A binder to this site on the human phosphatase PHLPP2 faced a mixed chemical problem. Valine, alanine and leucine side chains lay exposed on a helical surface, among polar and charged groups from the helices and nearby loops. Covering such a patch pays only if the polar groups that lose their water find new partners.

Target sequence: SHGLAEMAGQRNKLCVSALAMDSFAEGVGAVYGMFDGDRNEELPRLLQCTMADVLLEEVQQSTNDTVFMANTFLVSHRKLGMAGQKLGSSALLCYIRPDTADPASSFSLTVANVGTCQAVLCRGGKPVPLSKVFSLEQDPEEAQRVKDQKAIITEDNKVNGVTCCTRMLGCTYLYPWILPKPHISSTPLTIQDELLILGNKALWEHLSYTEAVNAVRHVQDPLAAAKKLCTLAQSYGCQDNVGAMVVYL

Starting nanobody: EVQLVESGGGLVKPGGSLRLSCAASGFTFSSYDAAWFRQAPGKEREFVSAIRSGGSTTYADSVKGRFTISRDNAKNSLYLQMNSLRAEDTAVYYCAADEYRLYGTYAESYDYWGQGTLVTVSS

Co-folded model of the target and the binder:
Amino acid sequence: SHGLAEMAGQRNKLCVSALAMDSFAEGVGAVYGMFDGDRNEELPRLLQCTMADVLLEEVQQSTNDTVFMANTFLVSHRKLGMAGQKLGSSALLCYIRPDTADPASSFSLTVANVGTCQAVLCRGGKPVPLSKVFSLEQDPEEAQRVKDQKAIITEDNKVNGVTCCTRMLGCTYLYPWILPKPHISSTPLTIQDELLILGNKALWEHLSYTEAVNAVRHVQDPLAAAKKLCTLAQSYGCQDNVGAMVVYL
Amino acid sequence: EVQLVESGGGLVKPGGSLRLSCAASGFTFSSYDAAWFRQAPGKEREFVSAIRSGGSTTYADSVKGRFTISRDNAKNSLYLQMNSLRAEDTAVYYCAADEYRLYGTYAESYDYWGQGTLVTVSS
């Protein structure tokens, strides 16, 4: 089961969207996603409406989770068409399926992301980050890649003065500096795995991973848990769009 | 360190031929899919040809019948034989490689790129 909270804060638009399917691919798996368009609501809506269908197609073409997740992001990026020429979105996708090594007895979790939405697994009461923050500030390898590709990093720490985010879906006019190819991680799930938290940039700017896990670990209702995370971020001064999803495993 | 280095570009008259080479180092080239892309001034990078690790090939419609992609895994090298060249083939040609067998016509599938070699087709 899952709970989702999205709050506009002091903004007049809600540019965060989410995708949640507790029953996916004829009930054998589950899909959860979060998308953040920063100042545009168009791309998160398009991704919310299309990415599950893209993933469904891609899991039929390959059993390799790196392949079908990467292709899901690349196809979704291409499907944005003209809408994704100058607009971009962070994208985070989590796919739970029966473990291919032993599907009868266990599940695996594959997490893929571009941008700054993050997924954190609560394993034995401790946070396990499963995604990568694609920003100039927090990822020196990405900063170096962008510089090696001859982008200008402006004084406000932005790629060609446009964005601090080094990967996203869309923003095709900034290729090859801004890339759609995701970070992907996979882990088998065990009884130690209690819940999964998805959050946008605004959430994680205000809550540590440990703090988020501790805040929701013993909350019975996942909707209440998600609202608690967003409310905590706001109490710490968050004025931006903030979104949180809590998935009980 | 993974490197791809293109060579063989130059000036050629319409109807002529060139053979491009790409030397790969720092990885096991034989297990990777490889491709050629090109970019003319002011235009987007476009797919030219790809060859899978298993040897199957794909070509853009604009180059079918004129260009032949090949690989020599023993020499860690990728080749593009370009025949019957036209003015519209003028571009910087890039070698690319992908470990995961993603969609080969998408430039975004490829993590590793060379610096490019210029081909100019002109009278």

Residues are numbered sequentially along each chain, without an antibody numbering scheme. However plausible they seem, all structures and binding effects here were computed, not measured.

The starting nanobody, the first incumbent, met the target through its third binding loop, CDR3. Each mutant was made from the incumbent, the best design at that point, and compared with it.

## Mutant 1: Ser56Tyr, Arg101Glu

The binder's Ser56, in CDR2, had no lasting contact with the target, while Arg101 in CDR3 grazed target Val67. With both replaced, predicted affinity fell sharply. The mutant could not be placed reliably on the target, so there were no contacts to show which replacement was responsible.

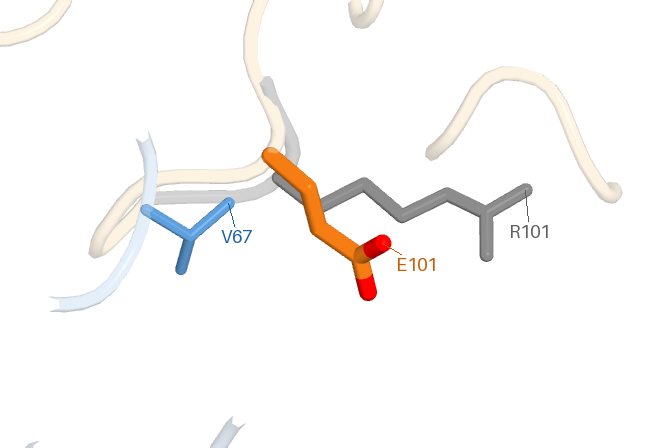
Arg101Glu beside target Val67, with the old side chain in gray, the new one in orange and the target in blue. Each close-up shows one of several predicted models, with close polar atoms joined by dashes; only those that persist from model to model count as bonds in the text.

## Mutant 2: Phe27Arg, Ala34Met, Arg101Glu

The same charge reversal near target Val67 came with replacements of Phe27 and Ala34, two CDR1 residues outside the interface. This was a far poorer predicted binder. Again no dependable binding geometry emerged. Both mutants shared Arg101Glu, but neither tested it alone.

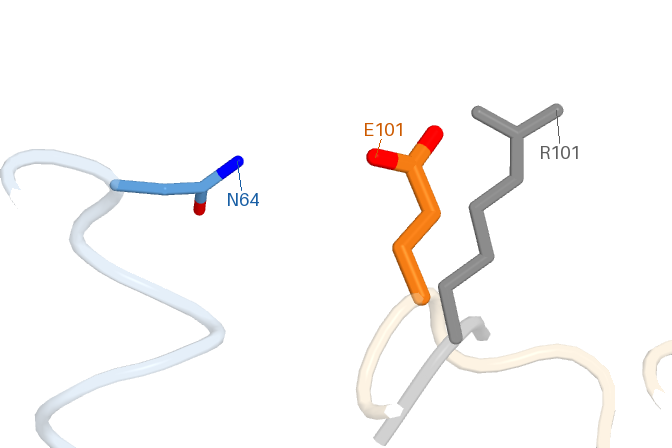
Arg101Glu and target Asn64, with the old binder superimposed on the new pose.

## Mutant 3: Ala34Met

Here only Ala34, which did not engage the target, was replaced. The modelled interface deteriorated severely, leaving the binder's position uncertain. This part of a nanobody usually faces inward, so the longer methionine may have disturbed the packing that supports the loops. That alone could have accounted for mutant 2.

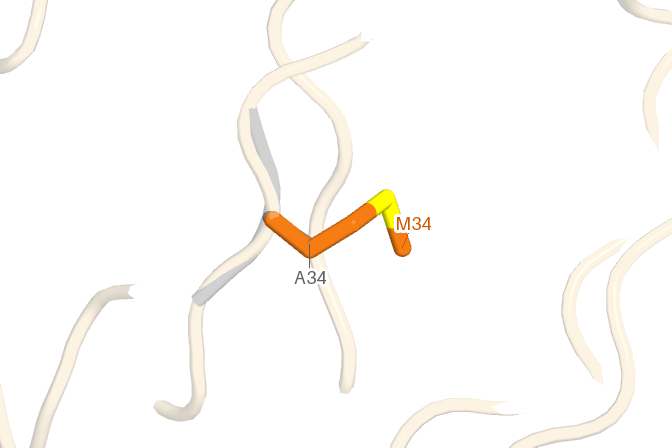
Ala34Met, with the old binder overlaid on the new pose and no target residue near enough to draw.

## Mutant 4: Ala34Met, Arg101Pro, Tyr112Val

Of these three binder residues, only Arg101 had reached the target, brushing Val67. Predicted affinity was much lower, and the starting design remained the incumbent. No trustworthy complex was found. Proline might have constrained CDR3, but Ala34Met was damaging enough to obscure the effects of its companions.

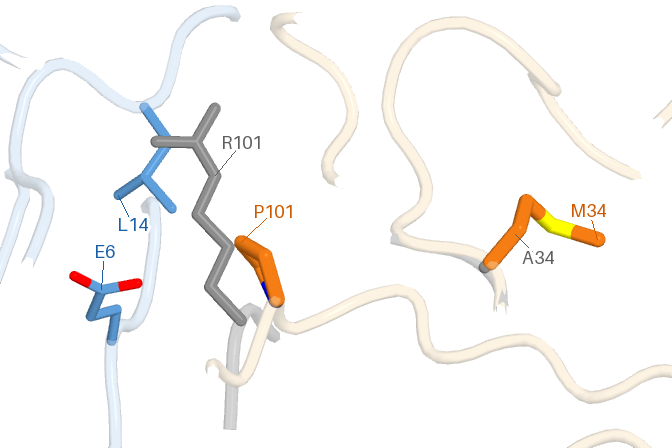
Arg101Pro and Ala34Met with target Glu6 and Leu14, the old binder being superimposed on the new pose.

## Mutant 5: Thr58Tyr, Arg101Glu

The binder's Thr58, in CDR2, made no regular target contact, and Arg101 lay at the edge of target Val67. Predicted affinity rose greatly, and this mutant became the incumbent.

Tyr58 stayed out of the interface, and Glu101 only skimmed target Val67 and Asn71. Nearby, binder Tyr100 gained packing against Val67, while Tyr106 lost its contact with target Val75. Glutamate may have suited the local charges or the loop's shape better than arginine, although this pair did not separate the replacements. If so, the accompanying changes in mutants 1 and 2 had overridden its benefit.

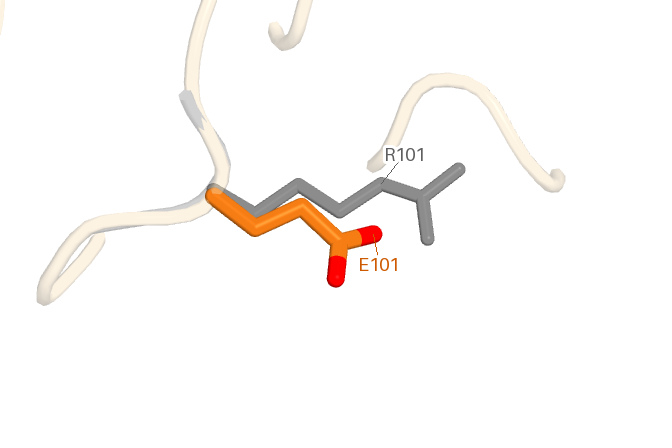
Arg101Glu, with no target residue close enough to be shown.

## Mutant 6: Tyr103His, Asp111Gln

Binder Tyr103 had rested against target Glu58, Asn71 and Val75, with a hydrogen bond to Glu58 and a backbone hydrogen bond to Asn71. Asp111 had formed a salt bridge with target Lys181. Replacing both was expected to hurt badly, and the mutant had no convincing placement. Histidine probably could not match tyrosine's reach, and neutral glutamine could not form an ion pair, but their shares of the loss were unknown.

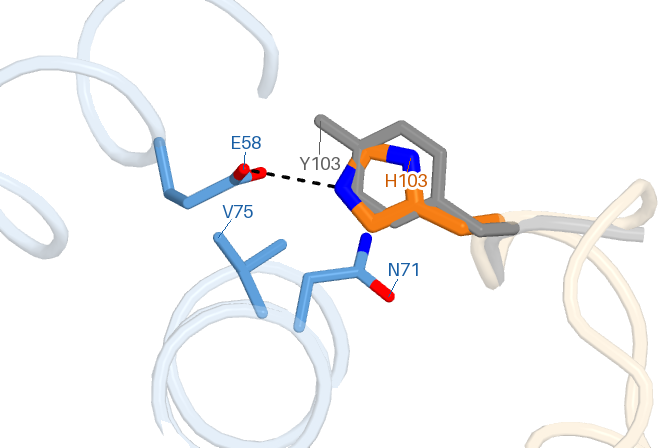
Tyr103His among target Glu58, Asn71 and Val75.

## Mutant 7: Phe27Arg, Thr57Glu, Tyr58Thr

None of these CDR1 and CDR2 residues had held a contact with the target. Predicted affinity was essentially unchanged, so the incumbent stayed. The new side chains also remained outside the interface. Giving up Tyr58 at no apparent cost suggested that Glu101 had supplied the gain in mutant 5.

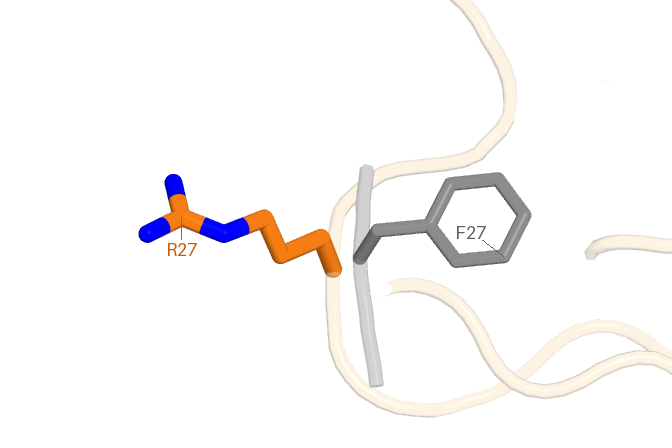
Phe27Arg, with no target residue within drawing distance.

## Mutant 8: Ser56Asp, Thr57Glu, Tyr58Glu

Three neighbouring CDR2 residues, none steadily touching the target, all became acidic. The result was a better predicted binder, and all three replacements were carried forward. None of the new carboxylates found a target partner, so contacts did not explain the gain. Longer-range electrostatics or a change in CDR2's shape might have contributed.

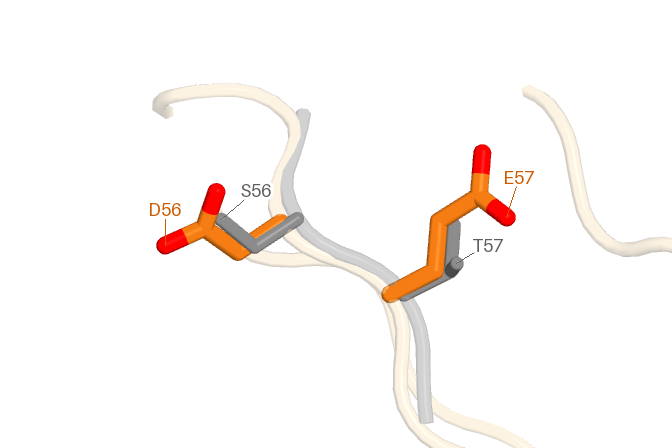
Ser56Asp and Thr57Glu, with no target residue near enough to appear.

## Mutant 9: Asp98Gln, Tyr100Asn, Glu101Tyr

In the incumbent, Asp98 paired with target Lys181, Tyr100 lay against target Thr66 and Val67, and Glu101 grazed Val67 and Asn71. With these replacements the modelled interface deteriorated greatly.

Gln98 lost the salt bridge, and Asn100 scarcely reached Val67. Tyr101 now leaned on Val67, but binder Leu102 lost its packing against target Val67, Ala70 and Asn71. New contacts from binder Tyr106 to target Val75 and from Ser109 to target Leu74 did not compensate. Losing both an ion pair and nonpolar coverage was the likely cause.

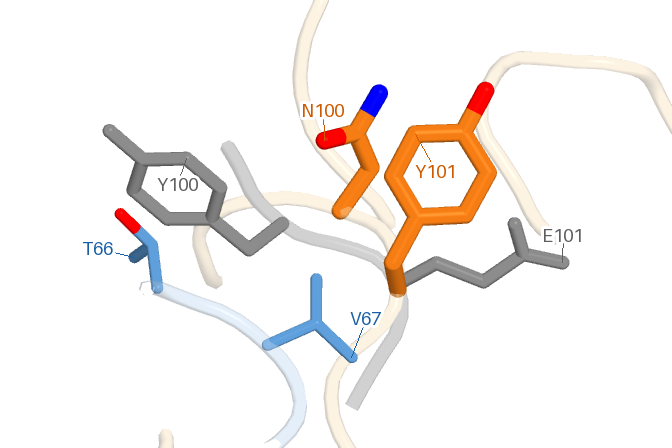
Glu101Tyr and Tyr100Asn beside target Thr66 and Val67.

## Mutant 10: Glu58Thr, Tyr106Phe

The binder's Glu58 had no target partner, whereas Tyr106 sat against target Leu74 and Arg78. Predicted affinity held about level, and the incumbent was retained. Phe106 kept the same contacts, suggesting that the ring did the packing and the hydroxyl was dispensable.

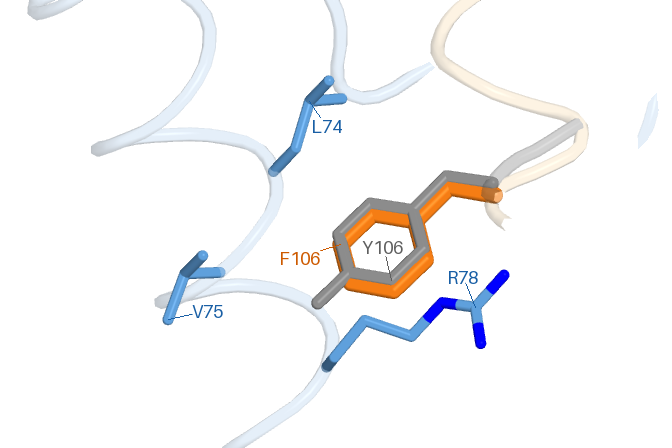
Tyr106Phe with target Leu74, Val75 and Arg78.

## Mutant 11: Glu101Leu, Tyr106Asn, Glu108Arg

Binder Glu101 had skimmed target Val67 and Asn71, and Tyr106 had covered Leu74 and Arg78. Binder Glu108 had formed a salt bridge with that arginine while lying against target Tyr175 and Pro180. Predicted affinity fell steeply, and no reliable arrangement remained. Arg108 would have faced a like charge and Asn106 lacked a ring for packing, but either change, or the loss of Glu101, could have been responsible.

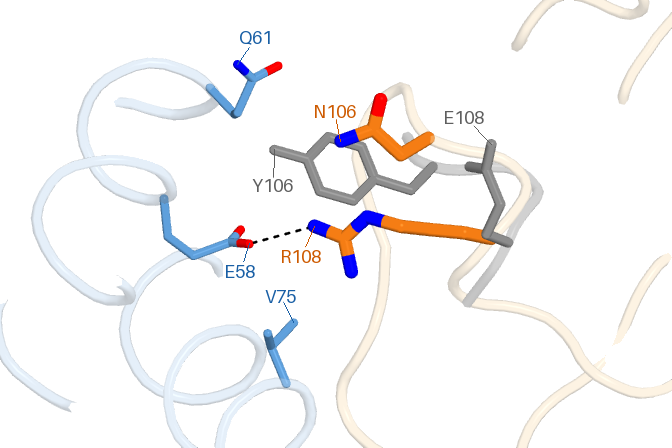
Glu108Arg and Tyr106Asn with target Glu58, Gln61 and Val75, the old binder being overlaid on the new pose.

## Mutant 12: Glu58Thr, Glu101Arg, Tyr106Phe

This mutant repeated mutant 10, altering the unpartnered binder Glu58 and the ring over target Leu74 and Arg78, and also restored arginine beside target Val67 and Asn71. It was a much poorer predicted binder, with no well-defined position on the target.

Since mutant 10 had been neutral, the comparison isolated Glu101Arg as the damaging step. A residue with only glancing contacts therefore mattered greatly, perhaps through its charge or its influence on CDR3's shape.

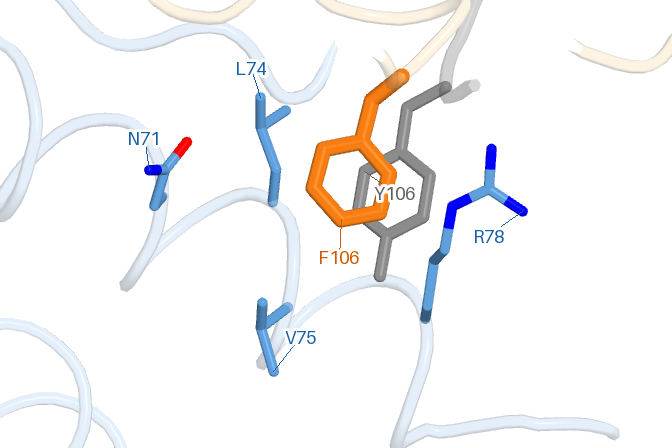
Tyr106Phe near target Asn71, Leu74, Val75 and Arg78.

## Mutant 13: Asp56Ser, Glu58Thr, Tyr106Phe, Ser109Ala

Binder Asp56 and Glu58 lay outside the interface, Tyr106 rested on target Leu74 and Arg78, and Ser109 made a backbone hydrogen bond to target Lys181. The modelled interface improved slightly, making this the incumbent.

Phe106 preserved the packing and Ala109 the hydrogen bond, which needed no serine hydroxyl. Comparison with mutant 10 pointed to Asp56Ser or Ser109Ala, but the unchanged contacts offered no explanation. Evidently CDR2 did not need all three acids.

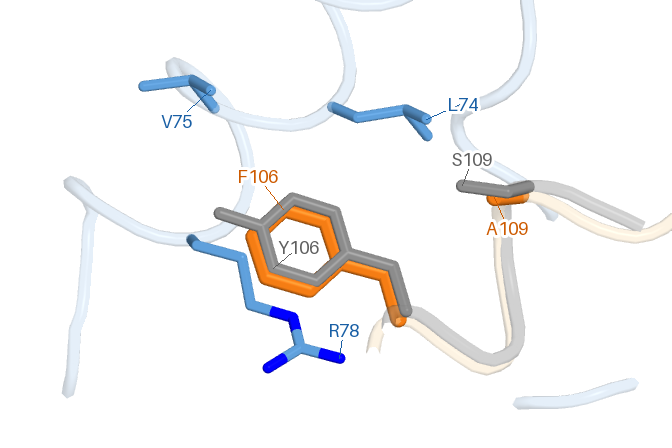
Tyr106Phe and Ser109Ala with target Leu74, Val75 and Arg78.

## Mutant 14: Ala50Ile, Gly104Asp

Neither Ala50 in CDR2 nor Gly104 in CDR3 had a persistent target contact. Predicted affinity was far lower once both were enlarged. The new residues made no such contact either, so the cause was presumably indirect. Isoleucine might have crowded the support beneath CDR3, or aspartate might have restricted a turn that glycine allowed.

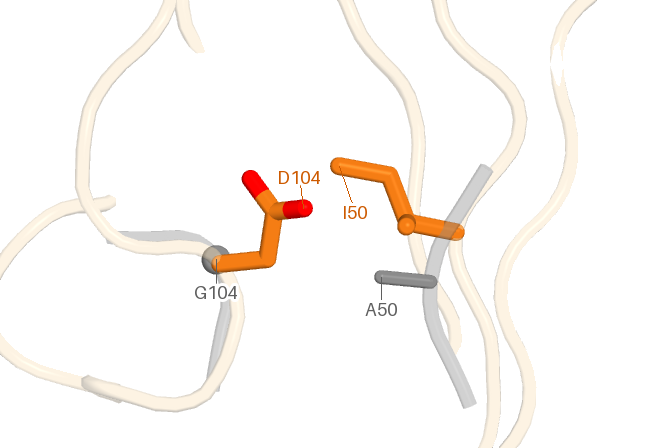
Ala50Ile and Gly104Asp, with no target residue close enough to draw.

## Mutant 15: Ser56Asp, Gly104Asp, Tyr112Val

Binder Ser56, Gly104 and Tyr112 all lacked regular partners on the target. Together their replacements were expected to help slightly, and the mutant became the incumbent. The new residues also lacked partners, leaving the small gain unexplained. Because Asp104 was tolerated here, Ala50Ile became the likelier source of the loss in mutant 14.

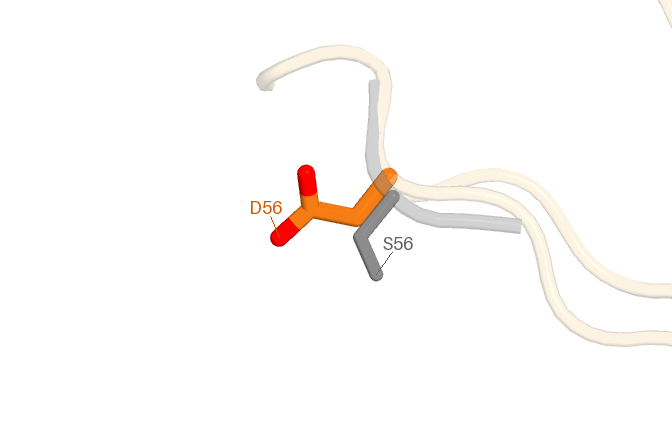
Ser56Asp, with no target residue in drawing range.

## Mutant 16: Asp98Ala

This single replacement removed a binder carboxylate that paired with target Lys181. Predicted affinity fell a long way, and the incumbent stood. Ala98 made no lasting contact, and binder Tyr100 lost its packing against target Val67, although Phe106 gained contact with target Val75. Asp98 probably provided direct attraction and also helped position the loop, consistent with mutant 9.

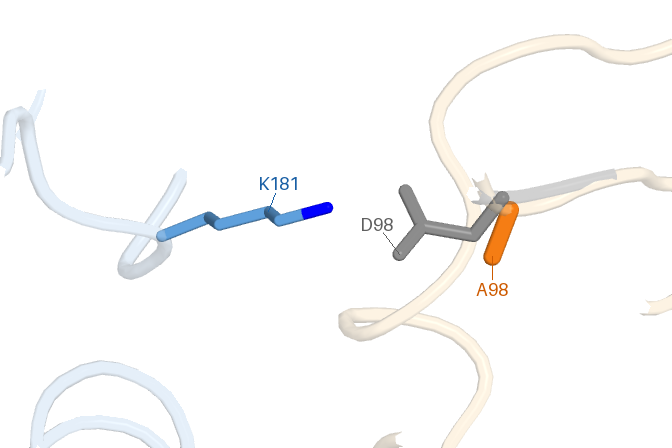
Asp98Ala beside target Lys181.

## The final design

Mutant 15 was the best overall, a far better predicted binder than the starting nanobody, with a confidently modelled interface. It carried Ser56Asp, Thr57Glu, Arg101Glu, Gly104Asp, Tyr106Phe, Ser109Ala and Tyr112Val.

Final sequence: EVQLVESGGGLVKPGGSLRLSCAASGFTFSSYDAAWFRQAPGKEREFVSAIRSGGDETYADSVKGRFTISRDNAKNSLYLQMNSLRAEDTAVYYCAADEYELYDTFAEAYDVWGQGTLVTVSS

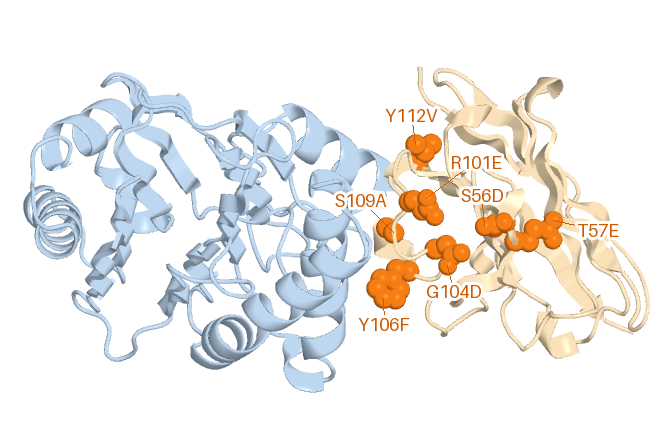
The final complex, with the target in pale blue, the binder in pale orange and side chains that differ from the start as orange spheres.

## What this target wants

The predictions favored a CDR3 that covered the helical patch with large aromatic and aliphatic side chains. Binder Tyr100 lay on target Thr66 and Val67, and Leu102 on Val67, Ala70 and Asn71. Tyr103 combined packing on target Asn71 and Val75 with a hydrogen bond to target Glu58, while either tyrosine or phenylalanine at 106 served against Leu74 and Arg78.

They also favored acids facing the target's positive charges: binder Asp98 and Asp111 at Lys181, and Glu108 at Arg78. Of these, only Asp98 was tested alone. Glutamate was strongly preferred to arginine at binder position 101, whereas position 109 bonded through the backbone and accepted serine or alanine.

The clearest things to avoid in the binder were methionine at 34, arginine at 101 and the loss of Asp98. Combined replacements also cast suspicion on isoleucine at 50, tyrosine at 56, smaller polar residues in place of the contacting rings, and removal of the acids at 108 and 111.